# Fitting a minibinder to a hydrophobic helix and an acidic tail

A helix bearing leucines and a tyrosine, followed by a tail crowded with aspartates and glutamates, poses a double chemical problem. A binder has to bury nonpolar surface right beside carboxylates that are costly to take out of water. Such a site lies near the C-terminus of our target, the methylated-DNA-[protein]-cysteine S-methyltransferase DNA binding domain-containing protein from Glycomyces.

Target sequence: MTTEREWELVRRVVEALPEGTWTSYGDLAELIGTGPRQVGAYMRDGSVEQAYRVLTAGGTVSEGFRWADGRTGKDVPDLLREDGVTVSSKGRADRSQRMSVYDLKLLAAELDDPDGTEPDDTDDWTYTEIS

The binder is a three-helix miniprotein of 77 residues, so any higher residue number belongs to the target.

Starting sequence: MYELVKRLLRHLKRRPEKYAEILIDYFLAQARKYPAEKERYRREFYGYLEQAYRRGSITREQARRFFEEFERRLAKV

Here is the predicted structure of the unmutated complex.
Amino acid sequence: MTTEREWELVRRVVEALPEGTWTSYGDLAELIGTGPRQVGAYMRDGSVEQAYRVLTAGGTVSEGFRWADGRTGKDVPDLLREDGVTVSSKGRADRSQRMSVYDLKLLAAELDDPDGTEPDDTDDWTYTEIS
Amino acid sequence: MYELVKRLLRHLKRRPEKYAEILIDYFLAQARKYPAEKERYRREFYGYLEQAYRRGSITREQARRFFEEFERRLAKV
Repeated sequence: MTTEREWELVRRVVEALPEGTWTSYGDLAELIGTGPRQVGAYMRDGSVEQAYRVLTAGGTVSEGFRWADGRTGKDVPDLLREDGVTVSSKGRADRSQRMSVYDLKLLAAELDDPDGTEPDDTDDWTYTEIS
Repeated sequence: MYELVKRLLRHLKRRPEKYAEILIDYFLAQARKYPAEKERYRREFYGYLEQAYRRGSITREQARRFFEEFERRLAKV
């Protein structure tokens, strides 16, 4: 049974998607341990900002996608392009811009504790050869 | 994407086992996606673990365990 906390995580992750990225119903479902249809139903309630950035695994607008006013998602490819997502003439968003479940886990971790680190500066992290 | 990895490292001290597993999964996914870069991802992951140790975010034993787990799973990639 998917909890309210898990759905709140989905909402926050979708609303925090970086510019030029998209994700899929399947990736979100995997993030919280549910199915893509359940994620689709959650997205249809209209309360998630940037819900148009959640696409099918193939990078297309779901046939079930609706704006709050009931319109279909015919304008979504153009909105994605305005957001920096490459979308083909067939309406397929570029796979290289997809945030997989692994990318979503990184984003979710940042949302958990955005300013809870010690004053140590990790911006200088570099690869170090270890002998 | 490296920005998210760097930010996750800031949280490692608080929950080292959880965030190390997220990092391991991420780098293994990269190695599967780009097999020709497998050695680069190994070096990058090890570098992040060493820096976490140097900054006191994890113990030497934790770093060894996380690296060993990564190597074990990388061998199957």

Every structure and binding effect described here is computed, and nothing has been measured. Each variant is made from, and compared with, the best design so far, which we call the baseline.

## 1. K18F+Y26M+Y46M

On the binder's second helix, Y26 rests against target Y102 and L106, while K18 only grazes D112. Y46, on the third helix, has no steady partner on the target. The calculation disfavors this variant and finds no reliable placement for it. Losing the ring at position 26 is a plausible cause, but the three changes cannot be separated.

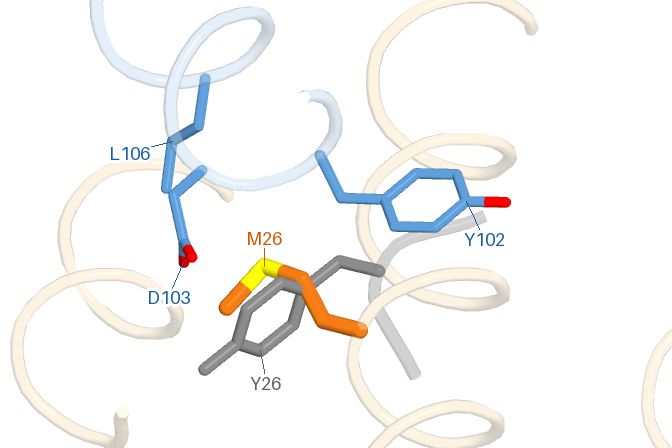
Y26M near target Y102, D103 and L106, with the old side chain in gray, the new one in orange and target residues in blue. Each close-up shows one of several predicted models, with close polar atoms joined by dashes; a bond that most other predictions lack is treated as absent in the text.

## 2. H11R

H11, on the binder's first helix, lies against D113 at the start of the target's tail. Arginine is favored and enters the baseline. It keeps that contact, reaches E110 and hydrogen-bonds to the D113 backbone, so a longer, positively charged donor appears to suit this acidic corner. Elsewhere, binder Y2 and E44 pick up target Y127, while binder M1 leaves D103.

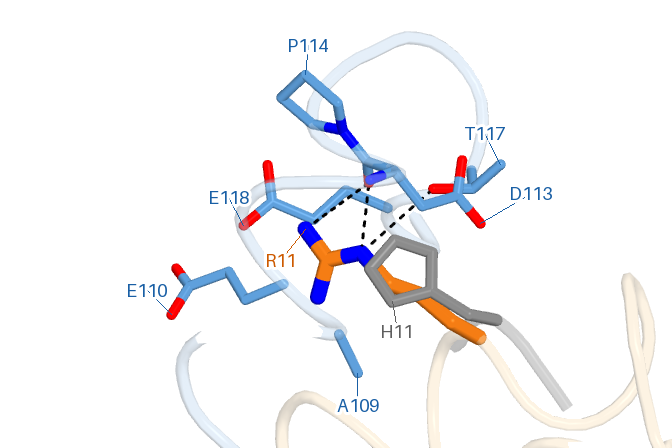
H11R beside target E110, D113 and P114.

## 3. Y2Q+L4P+R7Y

All three changes fall on the first helix, where Y2 touches target Y127, L4 meets L106 and L107, and R7 forms a salt bridge with E110. The combination is strongly disfavored, and no dependable complex emerges. Proline could both distort the helix and give up leucine packing, although the lost charge or ring may also matter.

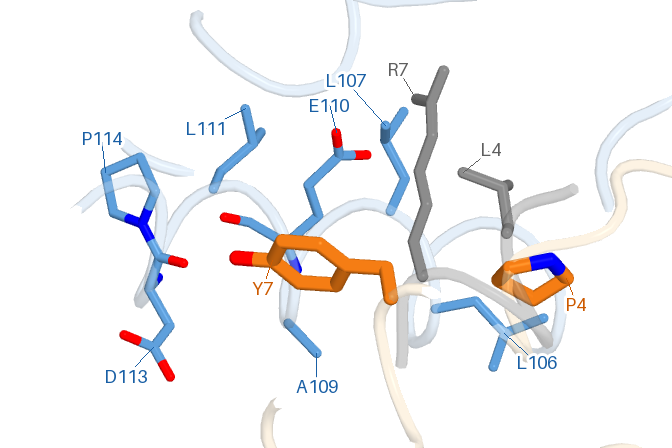
L4P and R7Y near target L106, L107 and E110, with the variant superimposed on the baseline's pose.

## 4. Y19L+R55Y

Y19 of the second helix contacts target A109. R55 of the third pairs with D121 and leans on W125. The calculation disfavors the pair by a wide margin and leaves the binding geometry uncertain. Tyrosine cannot supply arginine's charge near the acidic tail, which may contribute, but the cost of Y19L is unknown.

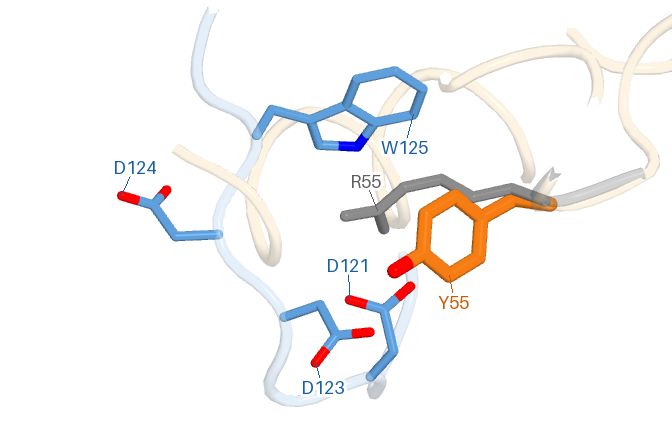
R55Y near target D121 and W125, with the variant overlaid on the baseline's pose.

## 5. D25E+K33E

Along the second helix, D25 sits against target Y102, and K33 makes no lasting contact. This variant is favored, and both changes are carried forward. E25 stays on Y102 and adds a salt bridge to K105, probably through its extra methylene of reach, while E33 pairs with target R95. Either change, or both, could account for the gain.

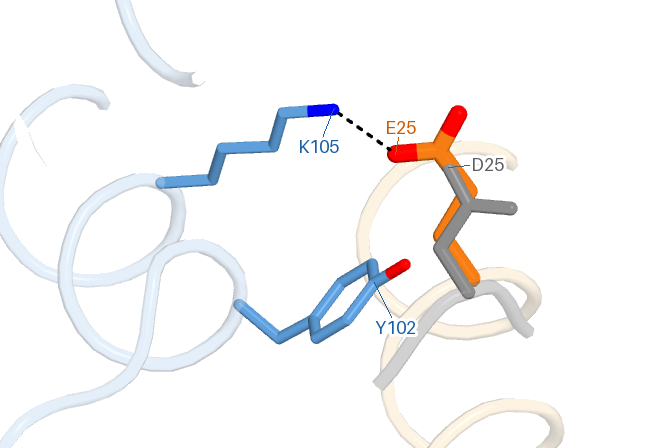
D25E beside target Y102 and K105.

## 6. M1P+R11H

The binder's N-terminal M1 touches target M99 and D103. R11 lies along E110, D113 and G116 and bonds to the D113 backbone. Together the changes are disfavored. P1 merely brushes D103, and H11 bonds to E110 and touches T117 but lacks the backbone bond. Binder R14 also stops packing against D113, so the penalty may arise in more than one place.

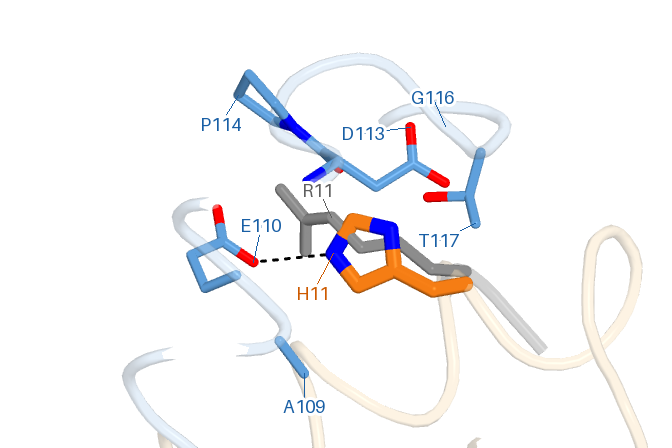
R11H among target E110, D113 and T117.

## 7. R14K

R14, late in the first helix, forms a salt bridge with target D113 and also contacts G116. Lysine is heavily disfavored by the calculation, which can no longer place the binder with confidence. Since the charge is conserved, the position seems to need arginine's reach or its flat guanidinium group, which can donate several hydrogen bonds at once.

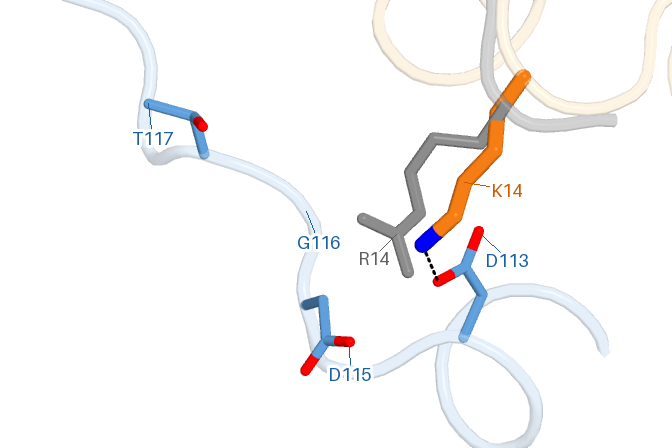
R14K near target D113, D115 and G116.

## 8. R11H

This time histidine is the only change, replacing the arginine that spans target E110, D113 and G116 and bonds to the tail's backbone. The calculation disfavors it. H11 makes only glancing contact with E110, D113 and D115, and binder R14 trades its packing on D113 for packing and a salt bridge at D115. As variant 2 suggested, histidine is probably too short or too weakly charged here.

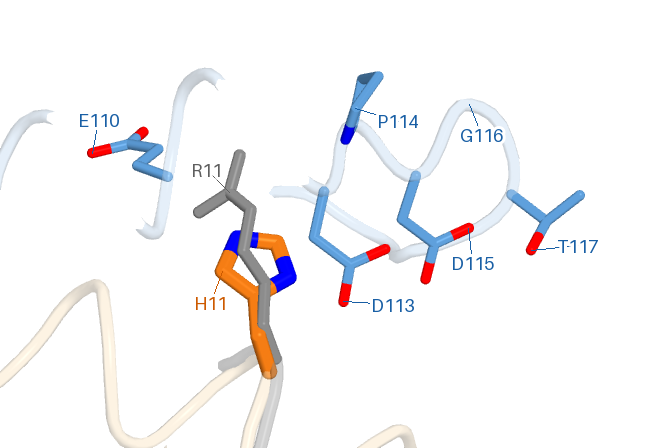
R11H beside target E110, D113 and D115.

## 9. G47L

G47 sits in the third helix and has no consistent contact with the target. Leucine here is strongly disfavored. It finds no target partner either, yet binder R11 and R14 lose their packing on D113, Y19 leaves A109, and Y26 gains a hydrogen bond to D103. The effect looks indirect, perhaps from crowding among this baseline's neighboring side chains, but the contacts do not establish a cause.

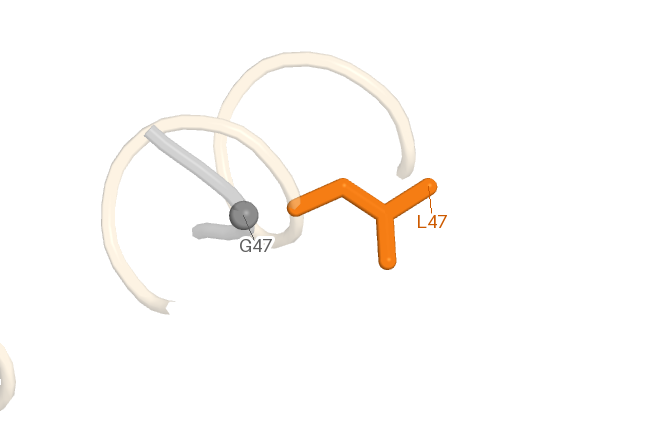
G47L, with no target residue near enough to be drawn.

## 10. R55K

In the current baseline, R55 of the third helix lies against target W125. The change to lysine is disfavored by a large margin. K55 still touches W125, and binder Y2 and E44 gain hydrogen bonds to Y127, while R14 loses its packing against D113. These contacts do not readily explain so large a penalty.

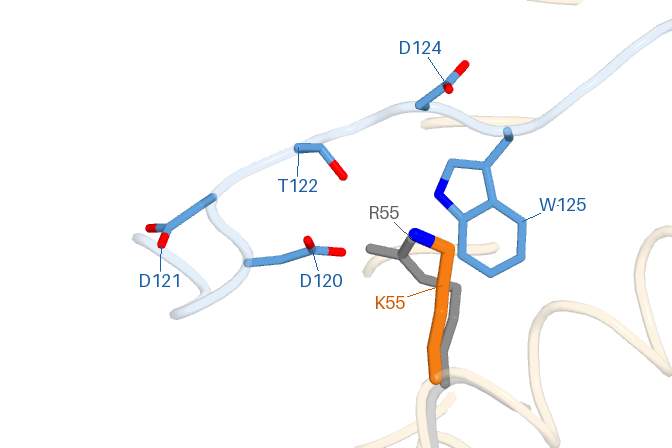
R55K near target D121, D124 and W125.

## 11. L8W+L9V+Y48V

L8 of the first helix meets target L106, while its neighbor L9 and the third helix's Y48 both touch W125. The calculation strongly disfavors this set, and gives no trustworthy pose. Tryptophan may overfill the space at L106, and the valines are shorter and less comfortable in helices than the residues they replace. No single change can be blamed.

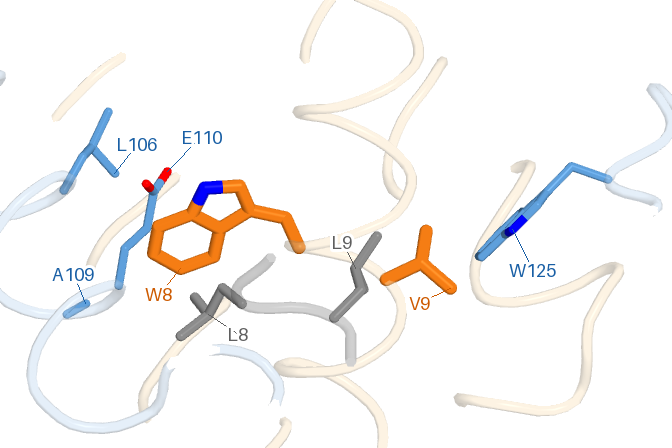
L8W and L9V with target L106, A109, E110 and W125.

## 12. M1Y

Binder M1, just ahead of the first helix, rests on target M99 and D103. Tyrosine is sharply disfavored, with the binder's position left unresolved. A flexible methionine may fit where a rigid ring cannot, though there are no reliable new contacts to support that reading.

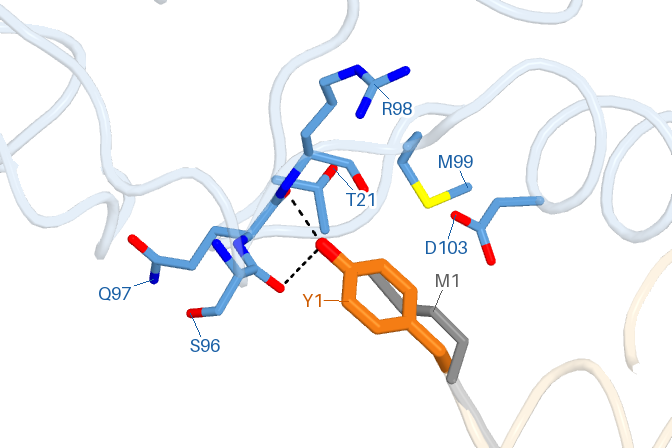
M1Y near target R98, M99 and D103.

## 13. R11K

R11 contacts target E110, D113 and G116, with a hydrogen bond to the D113 backbone. Lysine is strongly favored by the calculation and joins the baseline. K11 bonds to the backbones of both A109 and D113, forms a salt bridge with E110, and lies against D113 and D115. Binder R7 and R10 also reach D115, while Y19 leaves A109.

The compact ammonium group probably fits among the carbonyls at the end of the target helix better than guanidinium does. The same swap went the other way at positions 14 and 55, so these two cations are not interchangeable.

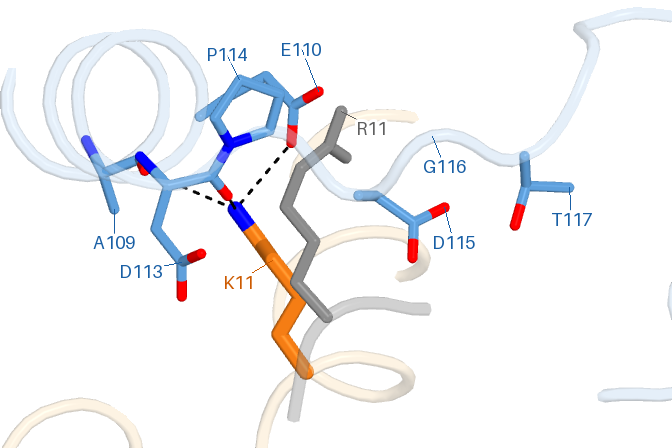
R11K among target A109, E110, D113 and D115.

## 14. L23V

L23, in the second helix, only skims target L106. Shortening it to valine is disfavored. V23 has no steady target contact, and although binder L8 gains A109, R7 and R10 lose contacts with D115. A smaller, beta-branched residue may alter how the binder's helices pack together, and with it how the first one meets the tail.

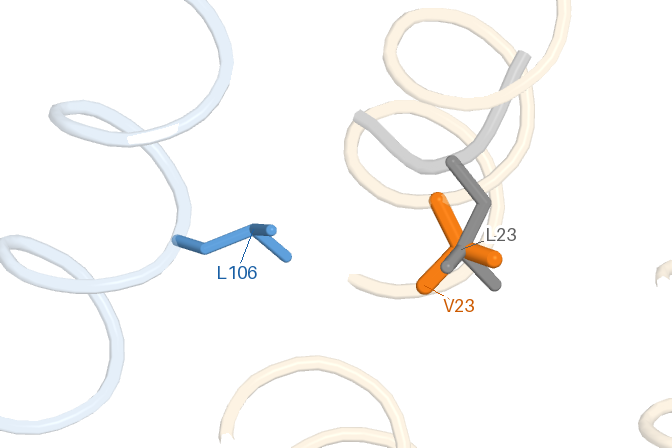
L23V near target L106.

## 15. L4W

L4 of the first helix nestles against target L106 and L107. The calculation heavily disfavors tryptophan and yields no convincing arrangement of the two chains. The indole is likely too large for this leucine-lined spot, where being hydrophobic does not seem to be enough.

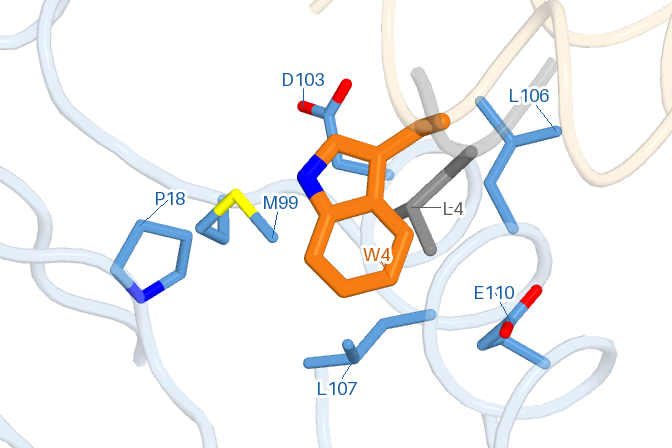
L4W beside target D103, L106 and L107.

## 16. R14A

Binder R14 now packs and pairs with target D113 and hydrogen-bonds to the backbones of P114 and D115. Cutting it back to alanine is strongly disfavored. A14 keeps none of these contacts, and binder R7 and R10 lose contacts with D115 as well. Read alongside R14K, this suggests that the guanidinium group holds the loop where neighboring side chains can reach it.

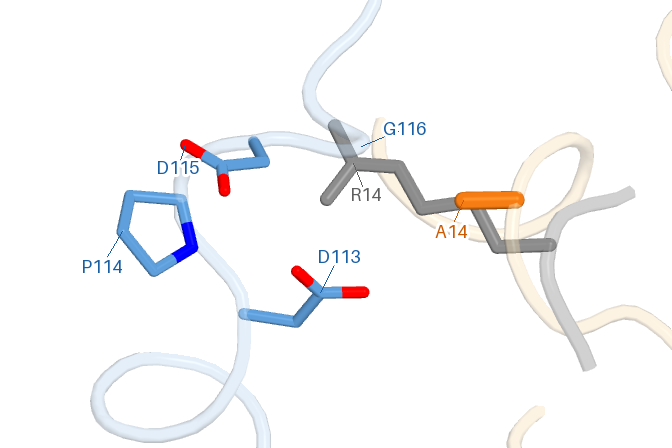
R14A near target D113, P114 and D115.

## 17. K11N

Binder K11 ties together the target's E110 carboxylate and the backbones of A109 and D113, and also touches D115. Asparagine is disfavored by a wide margin. It retains only the D113 backbone bond, and binder R7 and R10 stop packing on D115. New salt bridges from binder R15 to D113 and K18 to D112 do not compensate. As with histidine, the likely deficit is length and charge.

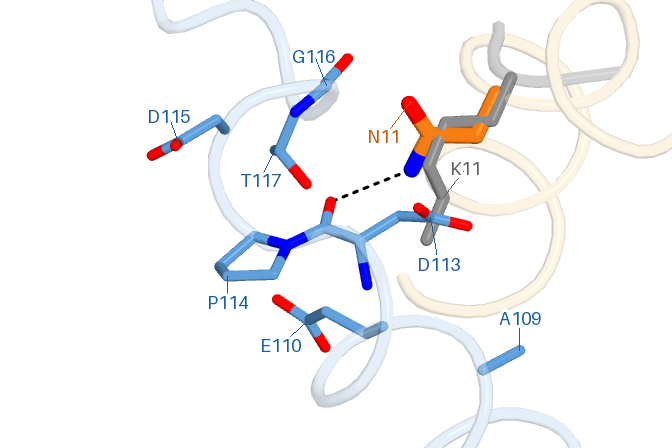
K11N beside target A109, E110 and D113.

## 18. Y26W+G47L+Y48E

Y26 of the second helix lies against target Y102 and L106. On the third helix, G47 and Y48 make only marginal contact with Y127 and W125, respectively. The calculation favors this variant, and all three changes enter the baseline. W26 keeps both packing partners and adds a hydrogen bond to D103, while L47 and E48 have no steady target contact. The binder shifts, and its R7 loses contacts with E110 and D115.

An indole offers a broad face and an NH donor, which would suit this patch, but no variant isolates its contribution. G47L alone was strongly disfavored in an earlier baseline, so its effect may depend on context, perhaps on the removal of the neighboring Y48 ring.

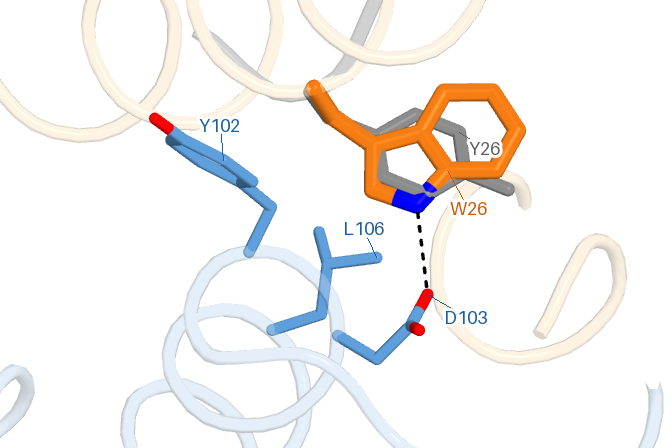
Y26W with target Y102, D103 and L106.

## 19. L8Y

L8, in the middle of the first helix, presses against target L106. Tyrosine is strongly disfavored, and the complex can no longer be modelled with confidence. A larger ring with a polar tip probably fits poorly in this nonpolar contact, in keeping with the variant that contained L8W.

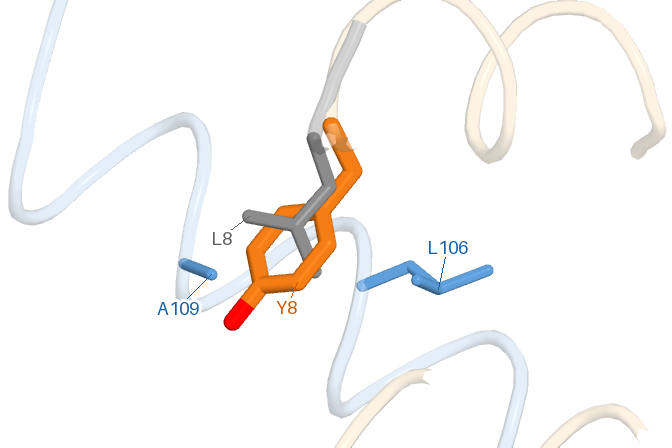
L8Y near target L106 and A109, with the variant placed on the baseline's pose.

## What this target wants from a binder

The best design is variant 18, which differs from the start by H11K+D25E+Y26W+K33E+G47L+Y48E. The calculation strongly favors it over the starting design and predicts its interface with confidence.

Final sequence: MYELVKRLLRKLKRRPEKYAEILIEWFLAQAREYPAEKERYRREFYLELEQAYRRGSITREQARRFFEEFERRLAKV

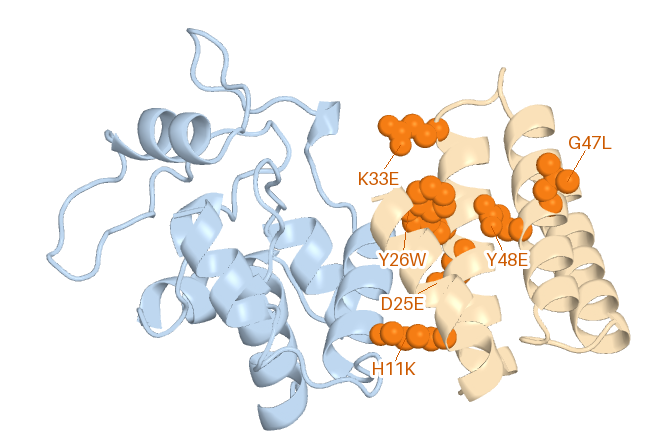
The whole final complex, with the target in pale blue, the binder in pale orange and the side chains that differ from the start as orange spheres.

Along the target helix, the predictions favor a close nonpolar fit around L106, supplied by binder L4, V5, L8, I22 and W26. Binder E25, W26 and A29 cover target Y102. At the edges, glutamate at 25 pairs with K105 and tryptophan at 26 bonds to D103, although each arrived together with other changes.

Where the helix gives way to the acidic loop, the predictions favor particular cations. Position 11 does best with lysine, which engages target E110 and the D113 backbone. Arginine is less favored there, as are histidine and asparagine. Position 14 does best with arginine, which pairs with D113 and bonds to the backbones of P114 and D115.

The predictions argue against the aromatic replacements tried at binder positions 1, 4 and 8, against shortening L23, and against substituting lysine for R14 or R55. Positions off the interface, such as 47, also call for care. Above all, they favor modest aliphatic side chains against the target's leucines, with lysine at 11 and arginine at 14 to hold the start of its tail.